Fitting an antibody Fv to a DUF2922 domain-containing protein

This site posed a mixed chemical problem: greasy side chains lay among charged and polar groups, across strands, loops and a helix. Burying hydrocarbon is generally favorable, but a polar group stripped of water needs a new partner. The target was a DUF2922 domain-containing protein from Mahella.

Target sequence: MENVLELLFENAAGRAFRITLNDPKPDLTPAQIQSAMALVLSNDIFDLEAGPYTISGANIITTDTTPIELA

Starting Fv: VH: QVQLQQSGAELVKPGASVKISCKASGYTFTRSFINWVKQRPGKGLEWIGQIIIVIDMENYNGKFKGKATLTADKSSSTAYMQFSSLTSEDSAVYFCARSLLGDDQPLDYWGQGTTLTVSS VL: DIQMTQTTSSLSASLGDRVSISCRASQDVKGELNWYQQKPDGTVKLLIHYASDLHSGVPSRFSGSGFGTDYSLTITNLEQEDIATYFCQQTGSATYTFGAGTKLEIK

Predicted structure:
Amino acid sequence: MENVLELLFENAAGRAFRITLNDPKPDLTPAQIQSAMALVLSNDIFDLEAGPYTISGANIITTDTTPIELA
Amino acid sequence: QVQLQQSGAELVKPGASVKISCKASGYTFTRSFINWVKQRPGKGLEWIGQIIIVIDMENYNGKFKGKATLTADKSSSTAYMQFSSLTSEDSAVYFCARSLLGDDQPLDYWGQGTTLTVSS
Amino acid sequence: DIQMTQTTSSLSASLGDRVSISCRASQDVKGELNWYQQKPDGTVKLLIHYASDLHSGVPSRFSGSGFGTDYSLTITNLEQEDIATYFCQQTGSATYTFGAGTKLEIK
């Protein structure tokens, strides 16, 4: 089973920006995620022509693969 | 001018630990990931992982989780990769490479590589 | 993990030739495929981003194409400086993977 944390941002023009993290710590809280995303915004790392970005969401994406044994 | 300058070659014994540095210049360090890539002769290139500088969080290739530890020092614009419990299979050239923050960004600038030799 | 296959490990060509290097992914990477050049001295440079987007400063005789699982790098009007090993890389999954490389030699 694989888990991916997805941090989502967007600007007023609808352009998306995404950061993904493999195998996030199981004890990671929504507050810690919010703080990390706020830090991304506060460091002014986005293209100024596109205007300011805001947080649009965060997701845990879980993938489970069950192998079928074949002869 | 974007530059990634890596520390020099390392010759170490099995079981030791090593820490390779990658100093970035010519751009805003917190606007990037620093990726690490392993190159062994005949084995091609393997992505070890990346560190997301602005939030100080890491993505690892599962094959290297527990083997490599990625860190960064924002004040010196330097990323580090530490290996533990070295074996001869760890002998390789190791690159750091930048990718800009953004979905699916390529490795647009590479360091010169650091040769690691693990020899008894 | 997505496996990247470059079936040709080495390629020999003449100056002025046109060559194509193939890269196949084990599953659809949706165009998230990059090409890199490694010179004999070990120096690595990005050539192509997102299957076909030429990186700044790369000569226009380099081009990329493909979709889904099948991609190629084409070099026209081959020059001596093109002696290198060429790697494809996918970013379509959480773990990035590279092809084994194709070494280009000028005969």

All structures and binding effects were computed, not measured. Binder residues are marked heavy or light, and numbering runs sequentially along each chain. Each candidate was built on the best design so far, the incumbent.

1. The candidate combined heavy D103E in CDR-H3 with light D53N in CDR-L2. Heavy D103 had lain against target R18 in a salt bridge, while light D53 had no steady contact. Against the incumbent, the pair was predicted to leave binding about unchanged, and was set aside. The longer glutamate kept the salt bridge without the packing, so conserving the charge may have sufficed.

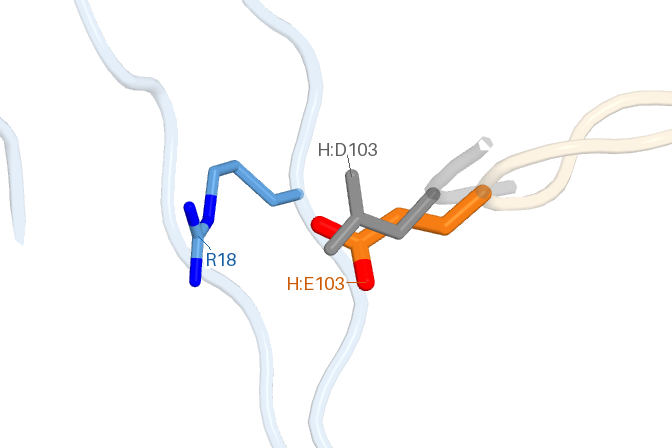
Heavy D103E beside target R18, with the old side chain gray, the new one orange and the target blue. The close-ups each come from a single predicted structure, whose polar contacts are dashed; only those that persist from model to model count as bonds in the text.

2. Light D53N returned alongside light G92Y in CDR-L3; neither old residue had a steady target partner. In this model, the edits appeared to improve binding, and both were kept. Light Y92 made a backbone hydrogen bond to target R18, light E32 gained a salt bridge to that arginine, and heavy F33 met target I19. Light N53 stayed out of contact, so better engagement of the arginine seemed the likely reason.

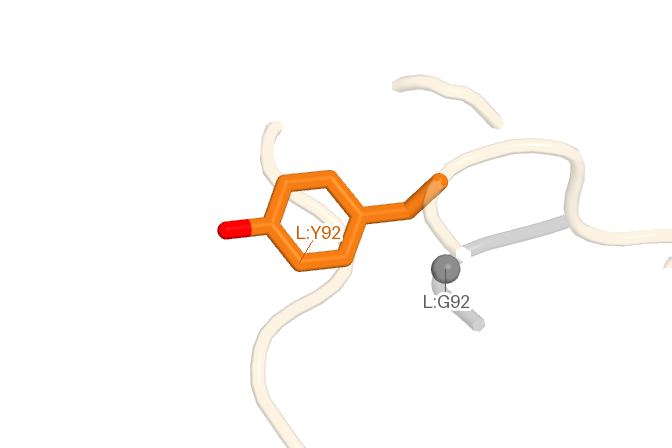
Light G92Y, with no target residue near enough to draw.

3. Heavy V54A, heavy G102N and light T95N came together. The CDR-H2 valine had covered target helix residues L39, V40 and N43, the glycine had grazed target F17 and R18, and the threonine had hydrogen-bonded to target N22. Applied to this binder, the set was predicted to be detrimental to binding. Alanine reached only target N43, the threonine's bond vanished, and heavy D103 released target R18. Any of these losses could have contributed.

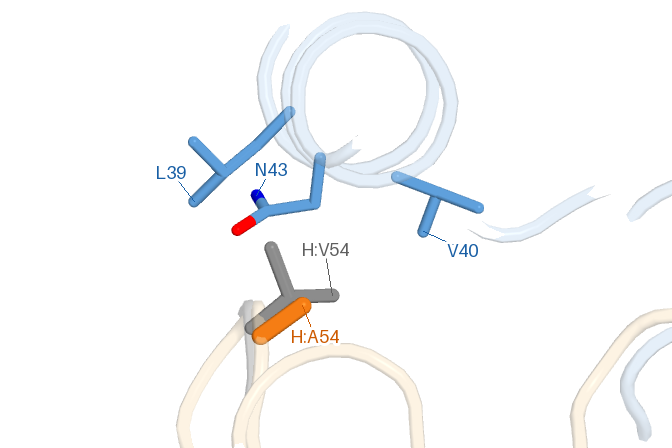
Heavy V54A with target L39, V40 and N43.

4. Heavy V54L enlarged the same helix-facing valine, and heavy L101K replaced a CDR-H3 leucine resting on target I45. Compared with the incumbent, they were predicted to preserve affinity, and were not kept. Heavy L54 retained the valine's partners, while the lysine lay against target F17 and L48, perhaps using its hydrocarbon stem much like leucine.

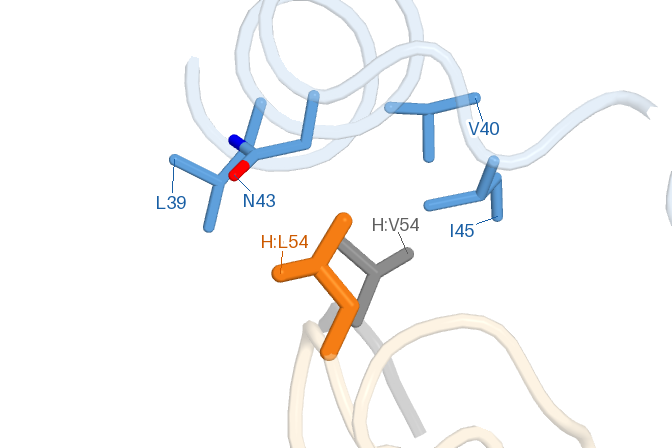
Heavy V54L with target L39, V40, N43 and I45.

5. Heavy I52L and L101F altered residues touching target L21 and I45, respectively. The prediction was a poorer binder than the incumbent. Phenylalanine spread over target F17, I45 and F46, but heavy L52 only brushed target I19 and V40, and heavy V54 and I55 lost helix contacts. A loosened CDR-H2 probably outweighed the aromatic gains.

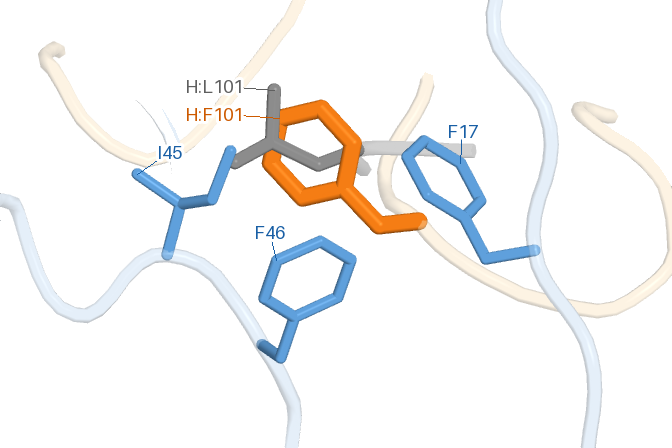
Heavy L101F with target F17, I45 and F46, the old binder laid onto the new pose.

6. Heavy M57W and N59L changed CDR-H2 residues that leaned on target L21. The asparagine had also hydrogen-bonded to the backbone of target T20 and N22. In this model, the candidate appeared far worse at binding. It could not be placed reliably, so the cause was uncertain, but leucine cannot replace an amide's hydrogen bonds and tryptophan may have been too bulky.

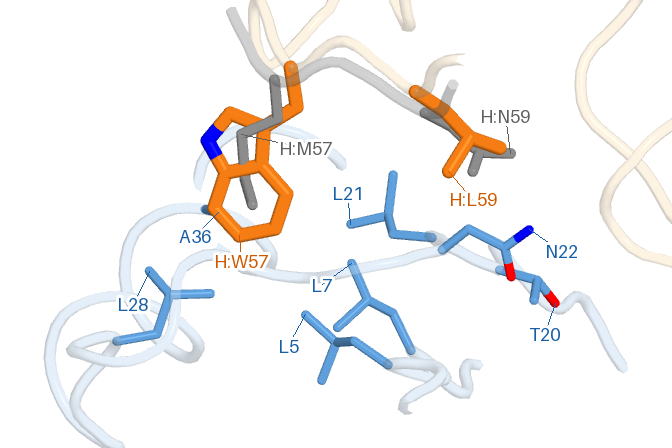
Heavy M57W and N59L with target residues including T20, L21 and N22.

7. Heavy R31Y in CDR-H1 accompanied heavy L101S. Both old residues had touched target I45, and the arginine had hydrogen-bonded to the backbone of target N43 and D44. These edits were predicted to be neutral for binding, so the incumbent stayed. Both replacements still met target I45, and serine added target F17, possibly offsetting the lost hydrogen bonds.

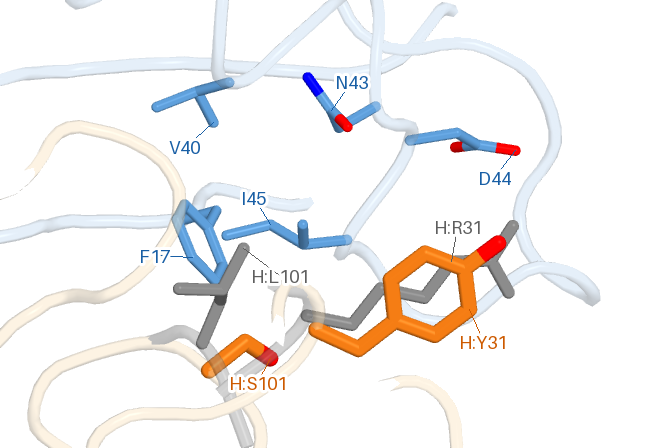
Heavy L101S and R31Y with target F17, N43, D44 and I45.

8. Heavy T30R and V54Q replaced a threonine hydrogen-bonded to target N43 and the valine covering target L39, V40 and N43. Compared with the incumbent, they were predicted to enhance affinity, and were carried forward. Arginine found no steady partner. Glutamine lay along target L39, hydrogen-bonding to its backbone and to target S42, while heavy I55 gained target V40. These helix contacts may have repaid the threonine's lost bond.

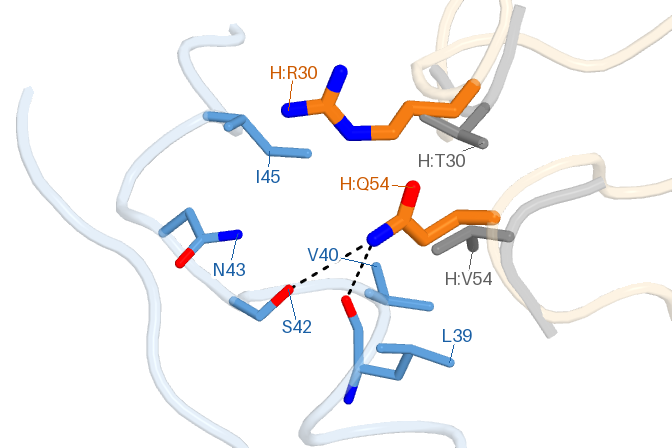
Heavy V54Q and T30R with target L39, V40, S42 and N43.

9. Light E32D shortened the CDR-L1 acid paired with target R18, and light S93G removed a side chain that skimmed target T20. Together they were predicted to leave a far poorer binder. Neither replacement held a steady contact, and light A94 came off target V4 and T20. Aspartate was probably too short for the salt bridge, though glycine could also have loosened CDR-L3.

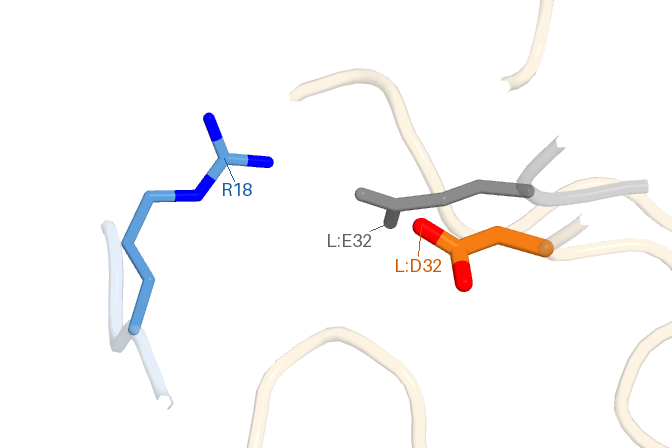
Light E32D with target R18.

10. This candidate carried heavy R31V, F33I and D103V. The arginine had grazed target I45, the phenylalanine had touched target I19, and the aspartate had engaged target R18 through T20 by salt bridge, hydrogen bonds and packing. Modelled binding appeared no better or worse, and nothing was kept. Heavy I33 and V103 made little or no contact, but heavy V31 met target N43, heavy M57 reached target L28, and heavy L101 reached target I19 and V40. New packing may have compensated for the lost polar network.

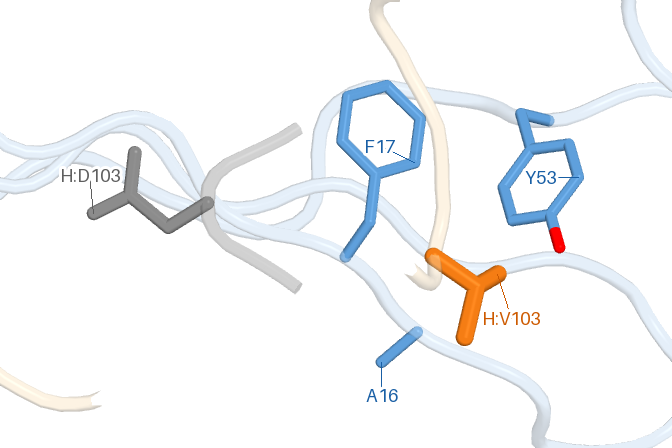
Heavy D103V with target A16, F17 and Y53, the old binder laid onto the new pose.

11. Heavy I55D joined light E32L and S93D. The isoleucine had covered target A36, L39 and V40, the glutamate had paired with target R18, and the serine had skimmed target T20. The set was predicted to be severely detrimental to binding. No dependable bound arrangement emerged. Plausible causes included putting a carboxylate against a greasy helix face and removing the arginine's countercharge.

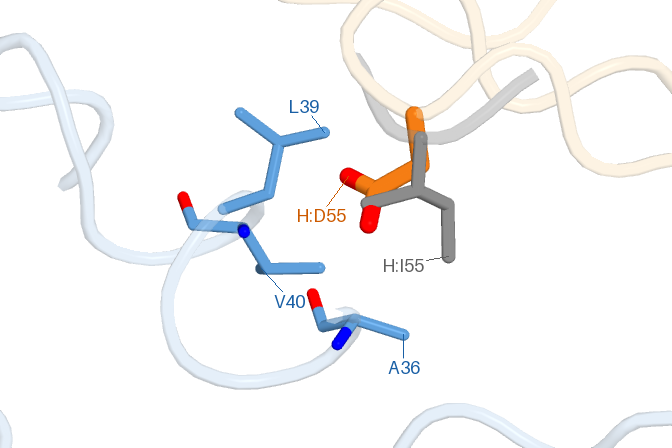
Heavy I55D with target A36, L39 and V40.

12. Heavy I52L and I55V reshaped the isoleucines that sat, respectively, on target L21 and on target A36, L39 and V40. Compared with the incumbent, they were predicted to reduce affinity greatly. The model did not settle on a trustworthy complex, leaving no contacts to interpret. Since both edits conserved hydrophobicity, branching and size probably mattered here.

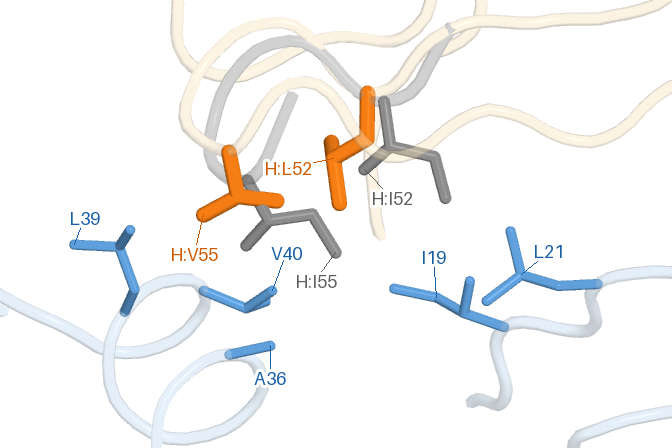
Heavy I55V and I52L laid onto the earlier pose, with target I19, L21, A36, L39 and V40.

13. Heavy D103E and Q105I both lay in CDR-H3. The aspartate had engaged target R18 through T20, whereas the glutamine had no steady contact. They were predicted to give a better binder, which became the incumbent. Glutamate now formed a salt bridge with target R15 and a hydrogen bond with target Y53, while isoleucine remained out of contact. With light E32 already serving target R18, pairing a different arginine may have helped, although an indirect effect of the isoleucine remained possible.

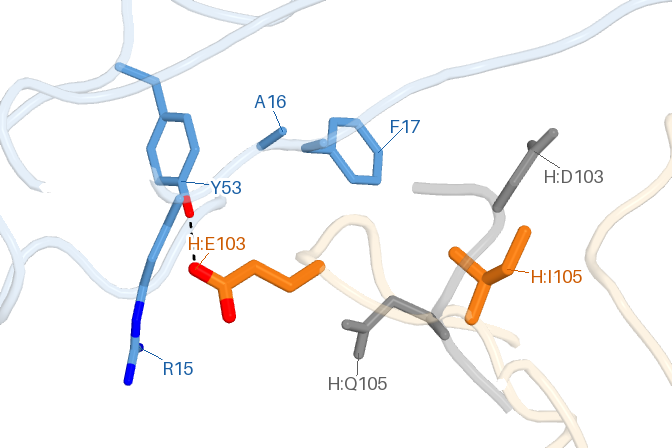
Heavy D103E and Q105I with target R15, A16, F17 and Y53, the old binder laid onto the new pose.

14. Heavy R30T and Q54V restored starting residues, alongside heavy F33M. The arginine had brushed target N43, the glutamine had hydrogen-bonded to target L39, and the phenylalanine had touched target I19. In this model, binding appeared better, and all three were kept. Threonine hydrogen-bonded to target N43 and valine again covered target L39, V40 and N43, while methionine had no steady partner. The contacts did not explain why both candidate 8 and its reversal helped; methionine or the altered CDR-H3 may have shifted the balance.

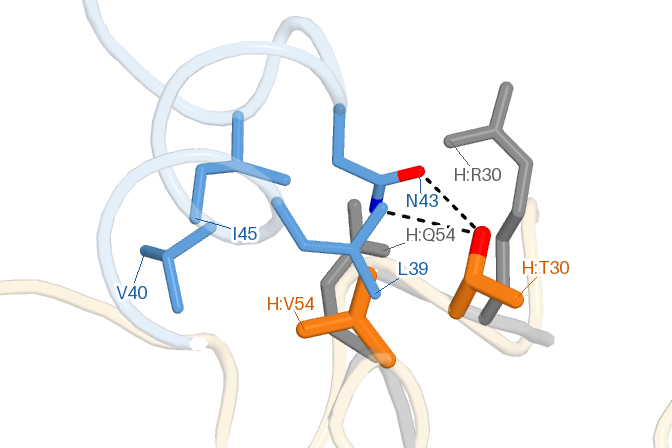
Heavy Q54V and R30T with target L39, V40, N43 and I45.

15. Heavy R31H came with light E32D and Y92R. The old arginine had rested on target I45, while the light residues had held target R18 by a salt bridge and a backbone hydrogen bond. The combination was predicted to be detrimental to binding. Histidine kept target I45, but the binder shifted and both light positions lost contact. Shortening the acid and adding a positive charge near target R18 probably both worked against it.

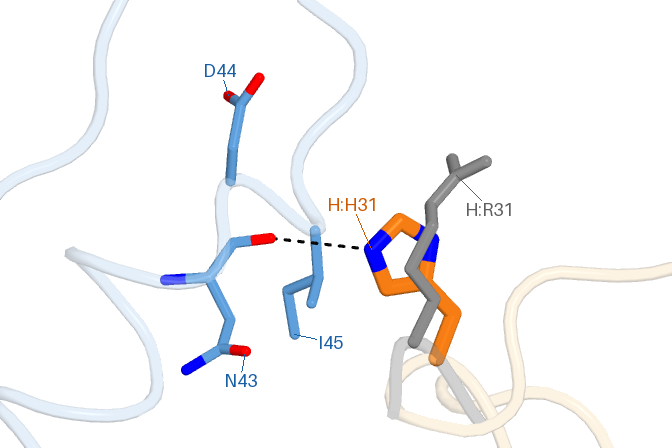
Heavy R31H with target N43, D44 and I45.

16. Heavy R31D and L101E put acids in place of residues touching target I45 and I19, respectively. Compared with the incumbent, they were predicted to reduce affinity. Aspartate kept target I45 but sat near target D44, suggesting charge repulsion. Glutamate exchanged target I19 for F46 and a hydrogen bond to target N43, apparently without making up the cost.

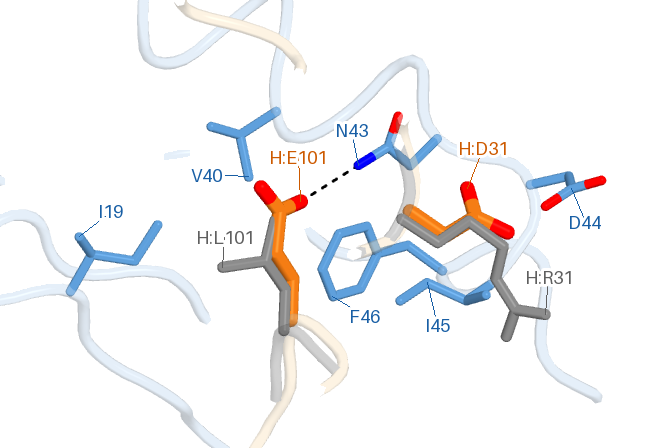
Heavy L101E and R31D with target I19, N43, D44, I45 and F46.

17. Heavy N59S shortened the residue bonded to the backbone of target T20 and N22, and light A94D replaced an alanine nestled against target V4 and T20. The prediction was a far poorer binder than the incumbent. The pose moved, serine touched target N22 without those hydrogen bonds, and aspartate lay near target E2. Lost anchoring and like-charge repulsion were both plausible causes.

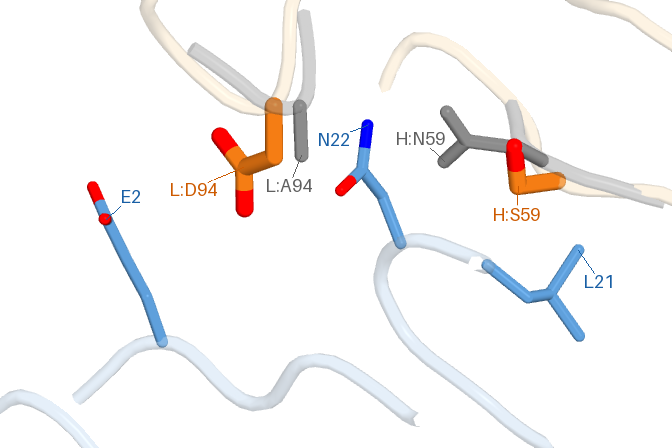
Light A94D and heavy N59S with target E2, L21 and N22, the old binder laid onto the new pose.

18. Heavy N59G removed the amide that held target T20 and N22, while heavy L101I rebranched the leucine on target I19. In this model, binding appeared worse. Isoleucine kept target I19 and added target F17, but glycine only skimmed target L21 through D23. The binder shifted and lost helix contacts, and although heavy Q50 engaged target L21 and N22, it seemingly could not replace the asparagine.

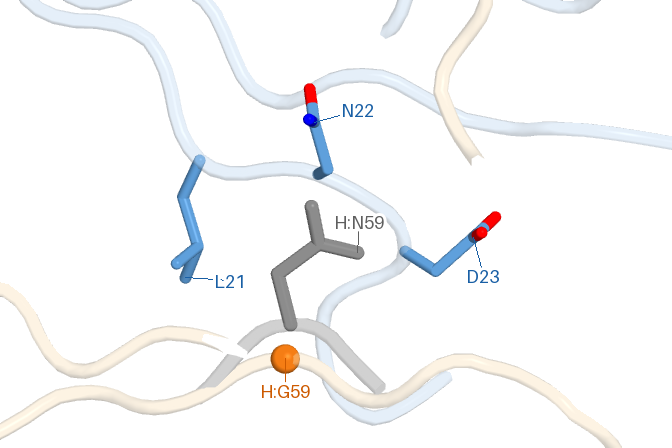
Heavy N59G with target L21, N22 and D23, the old binder laid onto the new pose.

The overall best was candidate 14, which had a confidently modelled interface and was predicted to bind far better than the start. Its net edits were heavy F33M, D103E and Q105I, plus light D53N and G92Y.

Final Fv: VH: QVQLQQSGAELVKPGASVKISCKASGYTFTRSMINWVKQRPGKGLEWIGQIIIVIDMENYNGKFKGKATLTADKSSSTAYMQFSSLTSEDSAVYFCARSLLGEDIPLDYWGQGTTLTVSS VL: DIQMTQTTSSLSASLGDRVSISCRASQDVKGELNWYQQKPDGTVKLLIHYASNLHSGVPSRFSGSGFGTDYSLTITNLEQEDIATYFCQQTYSATYTFGAGTKLEIK

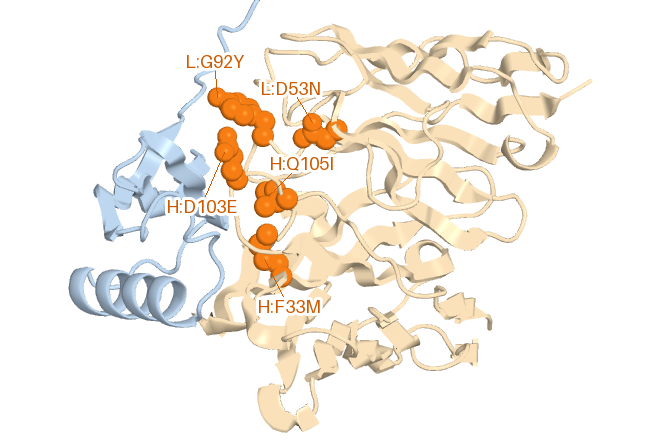
The final complex, with the target pale blue, the binder pale orange and side chains that differ from the start as orange spheres.

The predictions favored a closely fitted hydrophobic CDR-H2, with heavy I52 and M57 on target L21 and heavy V54 and I55 on the helix. Around it they favored hydrogen-bonding side chains: heavy N59 for the backbone of target T20 and N22, with light T95 and heavy T30 serving target N22 and N43 in the best design. The target's arginines were best met by glutamates, light E32 for R18 and heavy E103 for R15. Light Y92 added a backbone bond to target R18, and the small light A94 fitted against target V4 and T20.

Heavy positions 31, 54, 101 and 103 accepted varied chemistry in some combinations. The predictions disfavored candidates that reshaped heavy I52 or I55, replaced heavy N59, shortened or neutralized light E32, or put acids near target E2 or D44. Because every candidate carried several edits, each of these single-position preferences remained an inference.